Mutations in a minibinder against a DUF4168 domain-containing protein

The site on this DUF4168 domain-containing protein from Croceibacterium mercuriale is mostly helical and mixes hydrocarbon, hydroxyl and charged side chains. A binder must cover its oily surface without leaving polar groups buried and unpaired. All structures and binding changes here are computed, not measured in the lab.

Target sequence: MRRRNYILIGLAMIASASTVSAGQDSSDRLLQAARTIGSMIGLSPEGLDLWAGHSVENSSYDRYTRSTEIDRAIGEQLALENPDRGILVELAAEQVAEAERLERLEQEQLIDIAFRLSEADRRTLGRYMVRSADESRRKAGAVLQALP

Starting binder, 94 residues: SEERLRAIISKLKPLLGGDEEMKEKFDGLAKQLMESDDEKEQQNIFLDMIVLVFDELGSLHEEGEADIDFVNELFALFEEFFKAFLLFAPEKNR

The two are predicted to dock like this:
Amino acid sequence: MRRRNYILIGLAMIASASTVSAGQDSSDRLLQAARTIGSMIGLSPEGLDLWAGHSVENSSYDRYTRSTEIDRAIGEQLALENPDRGILVELAAEQVAEAERLERLEQEQLIDIAFRLSEADRRTLGRYMVRSADESRRKAGAVLQALP
Amino acid sequence: SEERLRAIISKLKPLLGGDEEMKEKFDGLAKQLMESDDEKEQQNIFLDMIVLVFDELGSLHEEGEADIDFVNELFALFEEFFKAFLLFAPEKNR
């Protein structure tokens, strides 16, 4: 919901899963998964190769590990009989900084691949992203209107 | 966290379409994931579940049944699935 570029989320999941598996067979299957995403966007055969290779190359399993560790640390501190407010403030600031870092990395990776694609493929990607964002906005509006 | 992971898995299963063999395979992996007490095994099972869902997505796309609404919903669930797994695996292995 917060992230309108669900395509990037899907690719991050693929790349994160690839670092869990060190095997070459797993890498090939994850490249095929990335190609599936590119195909759904409508990229040319050449664009698919660039898209899949870039997506797997530029992502890692560790992407979300730090964020979940910070969430865990916050929960552990809150569960104490006498939680330390200063520690919680620092952890909250770290979580915000980590979220911003992850968002920036995802946008930089998208921009990088978009400008390696042909003009036709880049425009196709852009149109798909507009449609995806418009649909997400439409669904959010429907949910708000349904609330009592 | 195990309850959250189960809830997300139950939401993912209907999206796998009508292939009963695929759904049985997904259920089997889900059961193995919940019963595993080895982090590396859990990670491998999680990867197999992700790959299975992407295989089904590819099939649905080839059949013209993977519209943009479906893809958006699926990837939102994937993000939640991954986050739930990252919390589940360390907790179970302590």
């Amino acid at each position: 919901m917060r992230r309108r570029n669900y395509i990037l989320i899907g690719l991050a999941m693929i790349a994160s899963a690839s670092t869990v598996s060190a095997g070459q067979d797993s890498s090939d299957r994850l490249l095929q998964a990335a190609r599936t995403i590119g195909s759904m966007i409508g990229l040319s055969p050449e664009g698919l190769d660039l898209w899949a290779g870039h997506s797997v190359e530029n992502s890692s399993y560790d992407r979300y590990t730090r964020s979940t560790e910070i969430d865990r640390a916050i929960g552990e501190q809150l569960a104490l009989e006498n939680p330390d407010r200063g520690i919680l403030v620092e952890l909250a600031a770290e979580q915000v900084a980590e979220a911003e870092r992850l968002e920036r990395l995802e946008q930089e990776q998208l921009i990088d691949i978009a400008f390696r694609l042909s003009e036709a493929d880049r425009r196709t990607l852009g149109r798909y992203m507009v449609r995806s964002a418009d649909e997400s906005r439409r669904k959010a509006g429907a949910v708000l209107q349904a609330l009592p | 966290s195990e309850e959250r992971l189960r809830a997300i898995i139950s939401k993912l299963k209907p999206l796998l379409g009508g292939d009963e063999e695929m759904k049985e395979k997904f259920d089997g992996l889900a059961k193995q994931l919940m019963e595993s007490d080895d982090e590396k095994e859990q990670q491998n099972i999680f990867l197999d579940m992700i790959v299975l869902v992407f295989d089904e997505l590819g099939s649905l796309h080839e059949e013209g049944e993977a519209d943009i609404d479906f893809v958006n919903e699926l990837f939102a669930l994937f993000e939640e699935f991954f986050k739930a797994f990252l919390l589940f695996a360390p907790e179970k292995n302590r």

The binder meets the target mainly through its third and fourth helices. Mutations always refer to the binder, and each candidate is built on and compared with the running best.

The first candidate is D69S+N72Q+P90L+R94S. In the fourth helix, D69 lies near the like-charged target E135, N72 touches target Y6 and S132, and P90 has no steady contact. Terminal R94 lies near target R72. Here the mutations raise predicted binding greatly, and the candidate becomes the running best. Binder S69 hydrogen-bonds to target E135 and K139, Q72 to target S132, S136 and K139, and S94 to target R72, while L90 rests on target E69. Relief of charge repulsion and glutamine's longer reach probably both contribute.

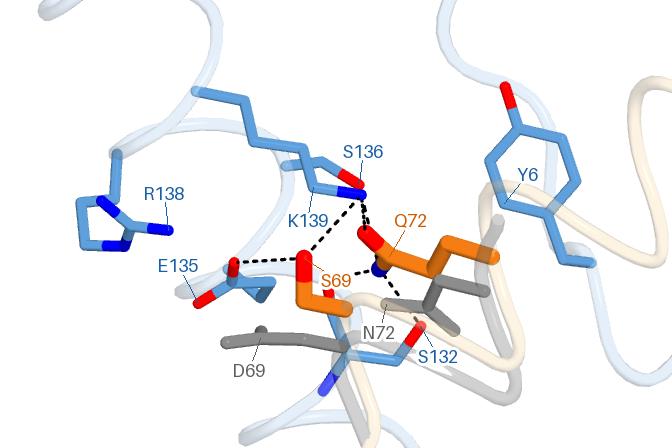
N72Q and D69S beside target Y6, S132, E135, S136 and K139, with old side chains gray, new ones orange and target residues blue. The close-ups each come from a single predicted structure, whose polar contacts are dashed; the discussion ignores those that don't recur across predictions.

Q72K+L87I changes that glutamine and a leucine lying against target T68. This pair in the binder is expected to lower affinity sharply. Binder I87 keeps its contact, but K72 lacks the bonds to target K139 and the S132 side chain, and binder S69 loses its bonds too. Lysine cannot accept a hydrogen bond and probably repels target K139.

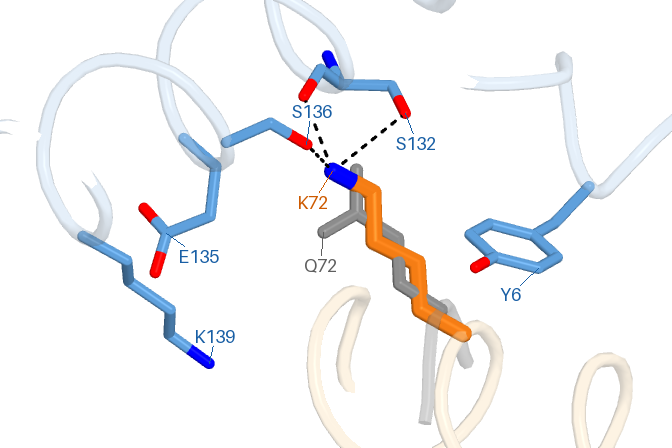
Q72K beside target Y6, S132, E135, S136 and K139.

The binder is next altered by I68Y+F75I+F78Y+L86M, all in the fourth helix. I68 touches target Y128, R131, S132 and E135; F75 touches target Y6, G10, I37 and M40; F78 meets target M13; and L86 meets target Y61, Y64 and T68. The modelled grip is greatly loosened. Binder Y78 gains a bond to the backbone of target M13, but Y68 leaves target S132, M86 leaves target Y64, and I75 leaves target G10, I37 and M40. Isoleucine may be too short to replace the ring.

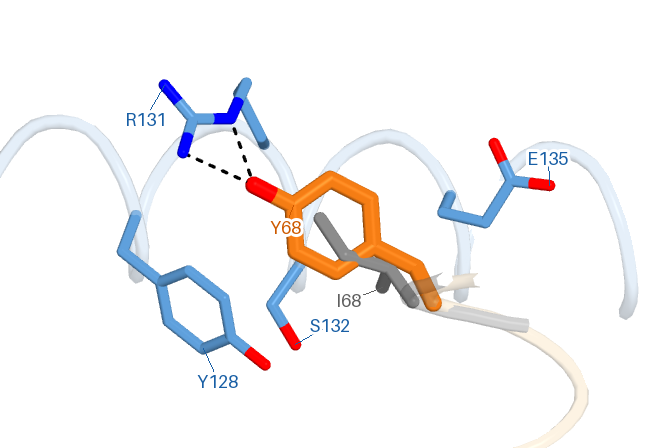
I68Y beside target Y128, R131, S132 and E135.

In H61N+Q72E+L86Y+S94P, the third-helix histidine being replaced bonds to target S39 and touches target M40. Binder Q72, L86 and S94 start with the contacts already described. The prediction is that binding weakens greatly. Binder N61 keeps only target M40, P94 loses target R72, and Y86 trades target Y61 and Y64 for T65 and a bond to E69. Binder E72 bonds only to target S136, plausibly because it cannot donate a side-chain hydrogen bond and brings negative charge near target E135.

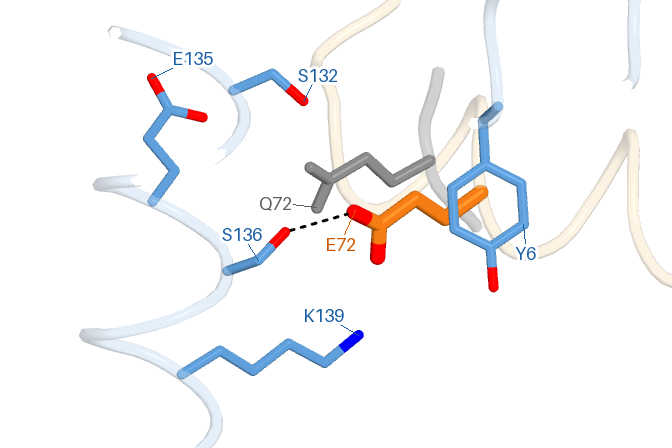
Q72E beside target Y6, S132, E135, S136 and K139.

F75Y+F85P changes the ring beside target G10 and I37 and another that only grazes target Y61. Here predicted binding falls steeply. The complex cannot be placed with confidence, so contacts offer no explanation. Proline may disrupt the fourth helix, or the added hydroxyl may suit its apolar surroundings poorly.

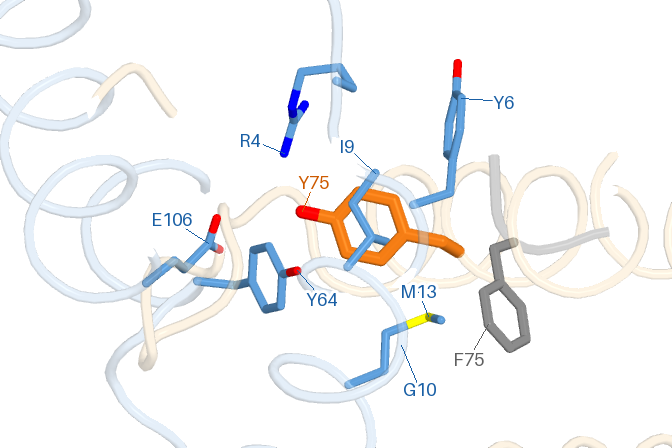
F75Y, superimposed on the earlier design's pose, near target Y6, I9, G10 and M13.

L57I+I68Y+F78I+L90Q replaces residues touching, respectively, target T36 and M40, the patch around target S132, target M13 and target E69. This set in the binder is expected to lower affinity substantially. Binder I78 keeps its partner, but I57 loses target T36, Y68 loses target Y128 and R131, and Q90 makes only glancing contact. Binder D67 also approaches the like-charged target E135. These changes seem to outweigh a new salt bridge from binder R4 to target D71.

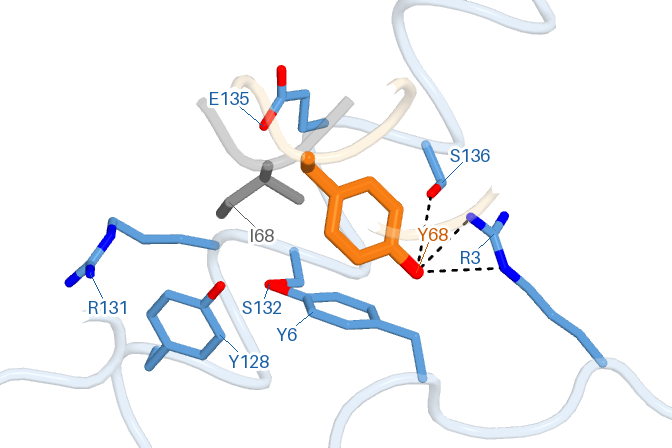
I68Y near target Y6, Y128, R131, S132 and E135.

The binder is then altered by F75W+F78Y, enlarging the rings that face target G10 and M13, respectively. Its predicted grip is loosened. Binder Y78 still meets target M13, but W75 loses target M40, and binder L57 and H61 lose target T36 and S39. The added bulk may displace the neighboring third helix.

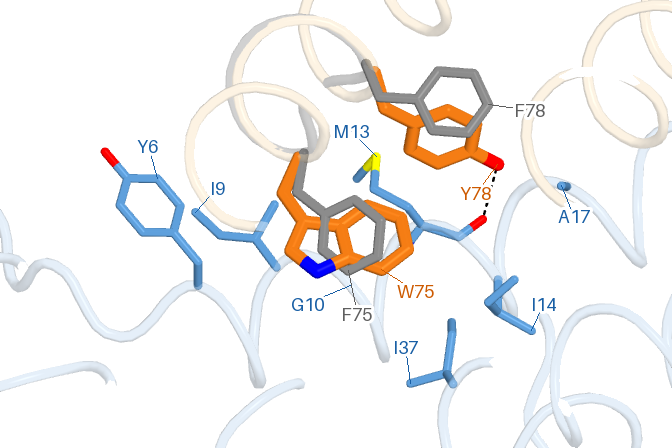
F75W and F78Y near target Y6, G10, M13 and I37.

F78L+F82L shrinks the ring on target M13 and one touching target M13, S16, A17, Y61 and Y64. The prediction is that binding strengthens, and both leucines enter the running best. Binder L78 has no steady contact and L82 keeps only target Y64, so the contacts do not explain the gain. Smaller side chains may let the helix settle more comfortably.

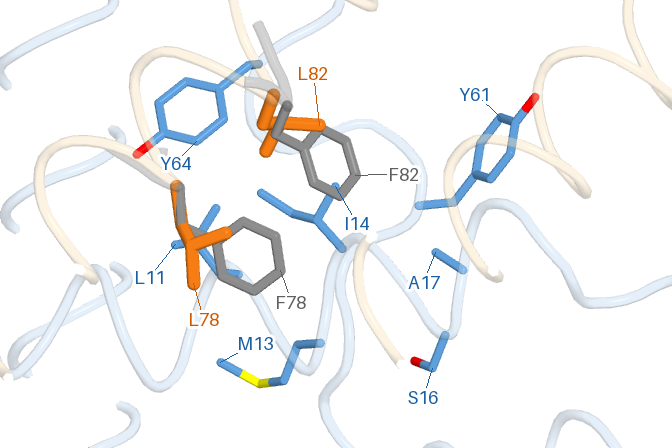
F82L and F78L near target M13, S16, A17, Y61 and Y64.

F54Q+L57M+K83Y+L87Y spans both helices. Binder F54 touches target A33 and I37, L57 touches target T36 and M40, K83 meets target Y64, and L87 meets target T68. Here the mutations lower predicted binding. Binder Y83 and Y87 gain bonds to target R2 and D71, respectively, but M57 loses target T36 and Q54 only skims its surroundings. An amide is probably a poor match for that largely apolar patch.

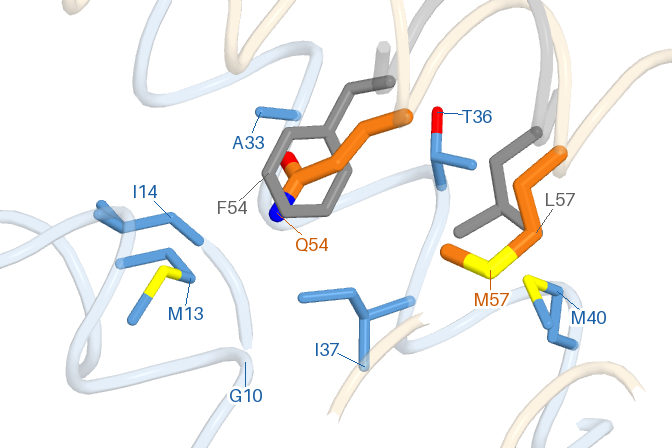
F54Q and L57M near target I14, A33, T36, I37 and M40.

F75L+E79K+K83I+L86A starts from a pose in which binder F75 rests on target I37 and E79 forms a salt bridge with target R4. Binder E79, K83 and L86 all touch target Y64, and L86 also meets target T68. This combination in the binder is expected to lower affinity markedly. The salt bridge disappears, I83 has no steady partner, and L75 and A86 scarcely reach the target. Charge reversal and lost packing are both plausible causes.

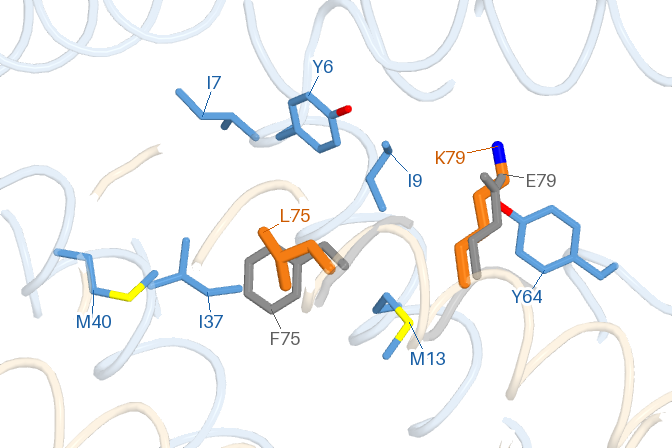
E79K and F75L near target Y6, I9, I37 and Y64.

The binder's third helix is altered by F46H+L47I+F54I+S59D. F46 and S59 have no steady contacts, L47 touches target L30, and F54 touches target A33 and I37. The modelled grip is tightened, making this the running best. Binder H46 bonds to target Y61, I47 adds target A17, and I54 adds target I14 and T36, while D59 still has no partner. The histidine bond and broader aliphatic packing probably outweigh losses elsewhere, including the bond from binder H61 to target S39.

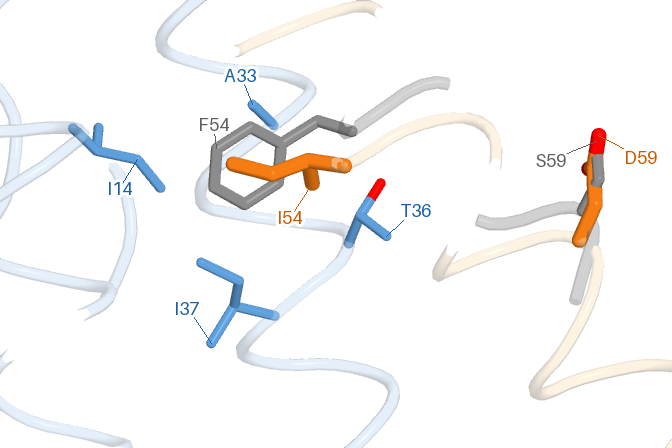
F54I and S59D, shown with target I14, A33, T36 and I37.

H46F+Q72N+L82F+L87V restores three starting residues and shortens a leucine. Binder H46 bonds to target Y61, Q72 reaches target K139, L82 now touches target M13, S16, Y61 and Y64, and L87 touches target T68 and R72. The prediction is that binding weakens. Binder F46 and F82 both lose target Y61, V87 loses target R72, and N72 keeps its serine bonds but misses target E135 and K139. Asparagine has the same amide as glutamine but apparently too little reach.

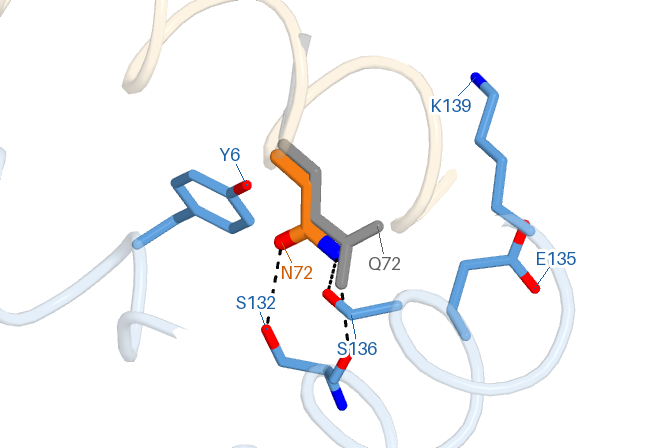
Q72N beside target Y6, S132, E135, S136 and K139.

In Q43I+F75H+L82F+L87Y, binder Q43 starts against target Y61 and F75 against target Y6, G10 and I37, with L82 and L87 placed as just described. Here predicted binding falls. Binder I43 still touches target Y61 and Y87 bonds to target D71, but F82 loses target M13 and S16, H75 retains only faint contact, and E79 loses its salt bridge. A smaller, polar ring at 75 seems to fill the space poorly.

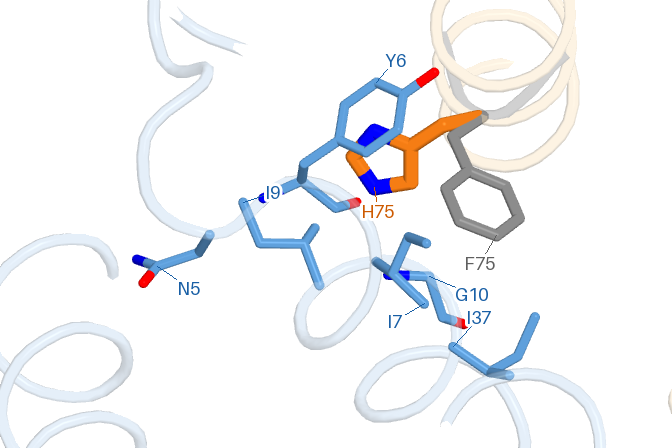
F75H near target Y6, I9, G10 and I37.

F75W+F85E changes the same ring and the phenylalanine now resting on target Y61. This pair in the binder is expected to lower affinity considerably. Binder E85 bonds to target Y61, but H46 stops packing against it, and W75 keeps only target I37. Tryptophan again appears to fit less well than phenylalanine, although the glutamate may share responsibility.

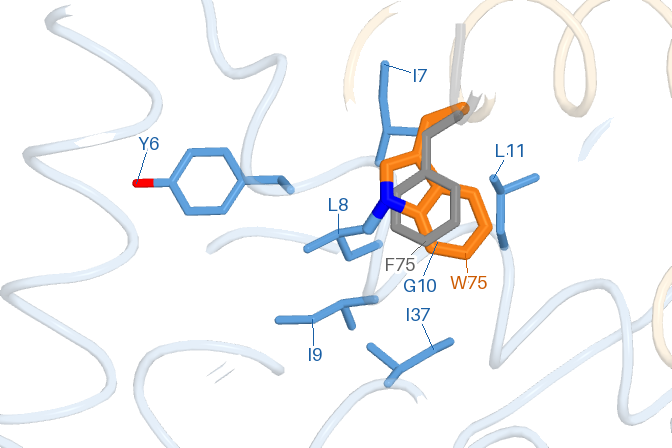
F75W near target Y6, I9, G10 and I37.

The binder is altered by Q43H+I68L+Q72I+F85W. Q43 and F85 touch target Y61, I68 touches target Y128, S132 and E135, and Q72 bonds to target S132, S136 and K139. The predicted grip is loosened. Binder L68 adds target R131 and E73 gains a salt bridge to target K139, but H43, H46 and W85 all lack steady contact with target Y61. Binder I72 packs without hydrogen bonding, which probably leaves the target's serines less well satisfied.

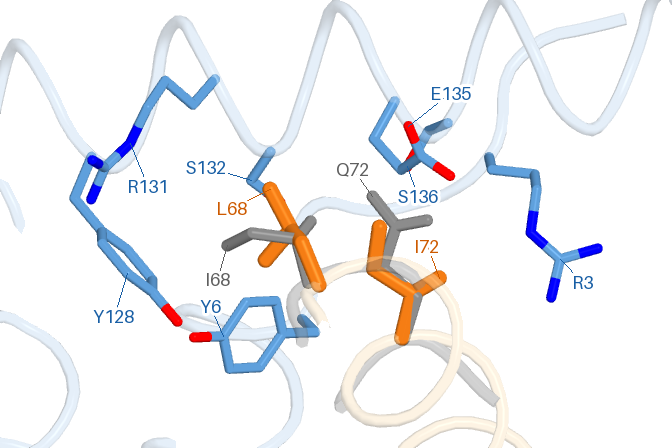
Q72I and I68L near target Y6, Y128, S132, E135 and S136.

The best design overall combines D69S+N72Q+P90L+R94S, F78L+F82L and F46H+L47I+F54I+S59D. It has a confidently modelled interface and is predicted to bind far better than the starting binder.

Final sequence: SEERLRAIISKLKPLLGGDEEMKEKFDGLAKQLMESDDEKEQQNIHIDMIVLVIDELGDLHEEGEADISFVQELFALLEEFLKAFLLFALEKNS

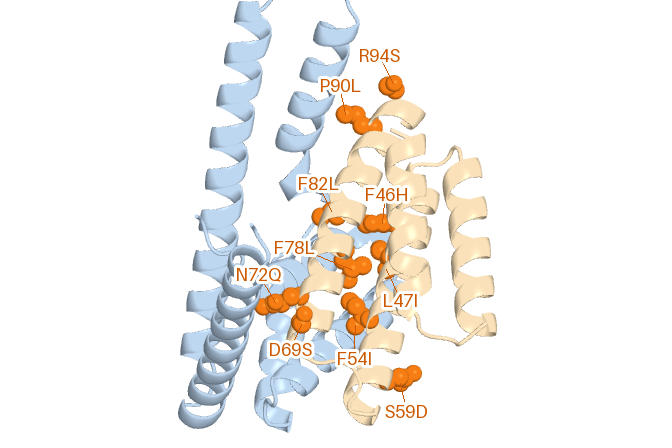
The final complex, with the target pale blue, the binder pale orange and side chains that differ from the start as orange spheres.

The predictions favor a binder with a fitted apolar center and polar edges, although no mutation is tested alone. The most consistent preferences are glutamine at binder position 72, long enough to reach target S132, S136 and K139 and able both to donate and to accept hydrogen bonds, and phenylalanine at 75, against target Y6, G10 and I37. Every candidate that replaces either fares worse.

Around these, the favored binder has isoleucine at 47, 54 and 68 and leucine at 57, 78, 82, 86, 87 and 90. Binder Q43, H46 and F85 gather around target Y61, while D48 and E79 pair with target R29 and R4. Serines at binder positions 69 and 94 replace charges that would face their like on the target. The predictions argue against restoring those charges, placing a charged or apolar residue at 72, putting an amide at 54, enlarging 68 or 82 to an aromatic ring, and introducing proline at 85 within the helix. They also give little reason to trade central packing for an extra hydrogen bond at the rim.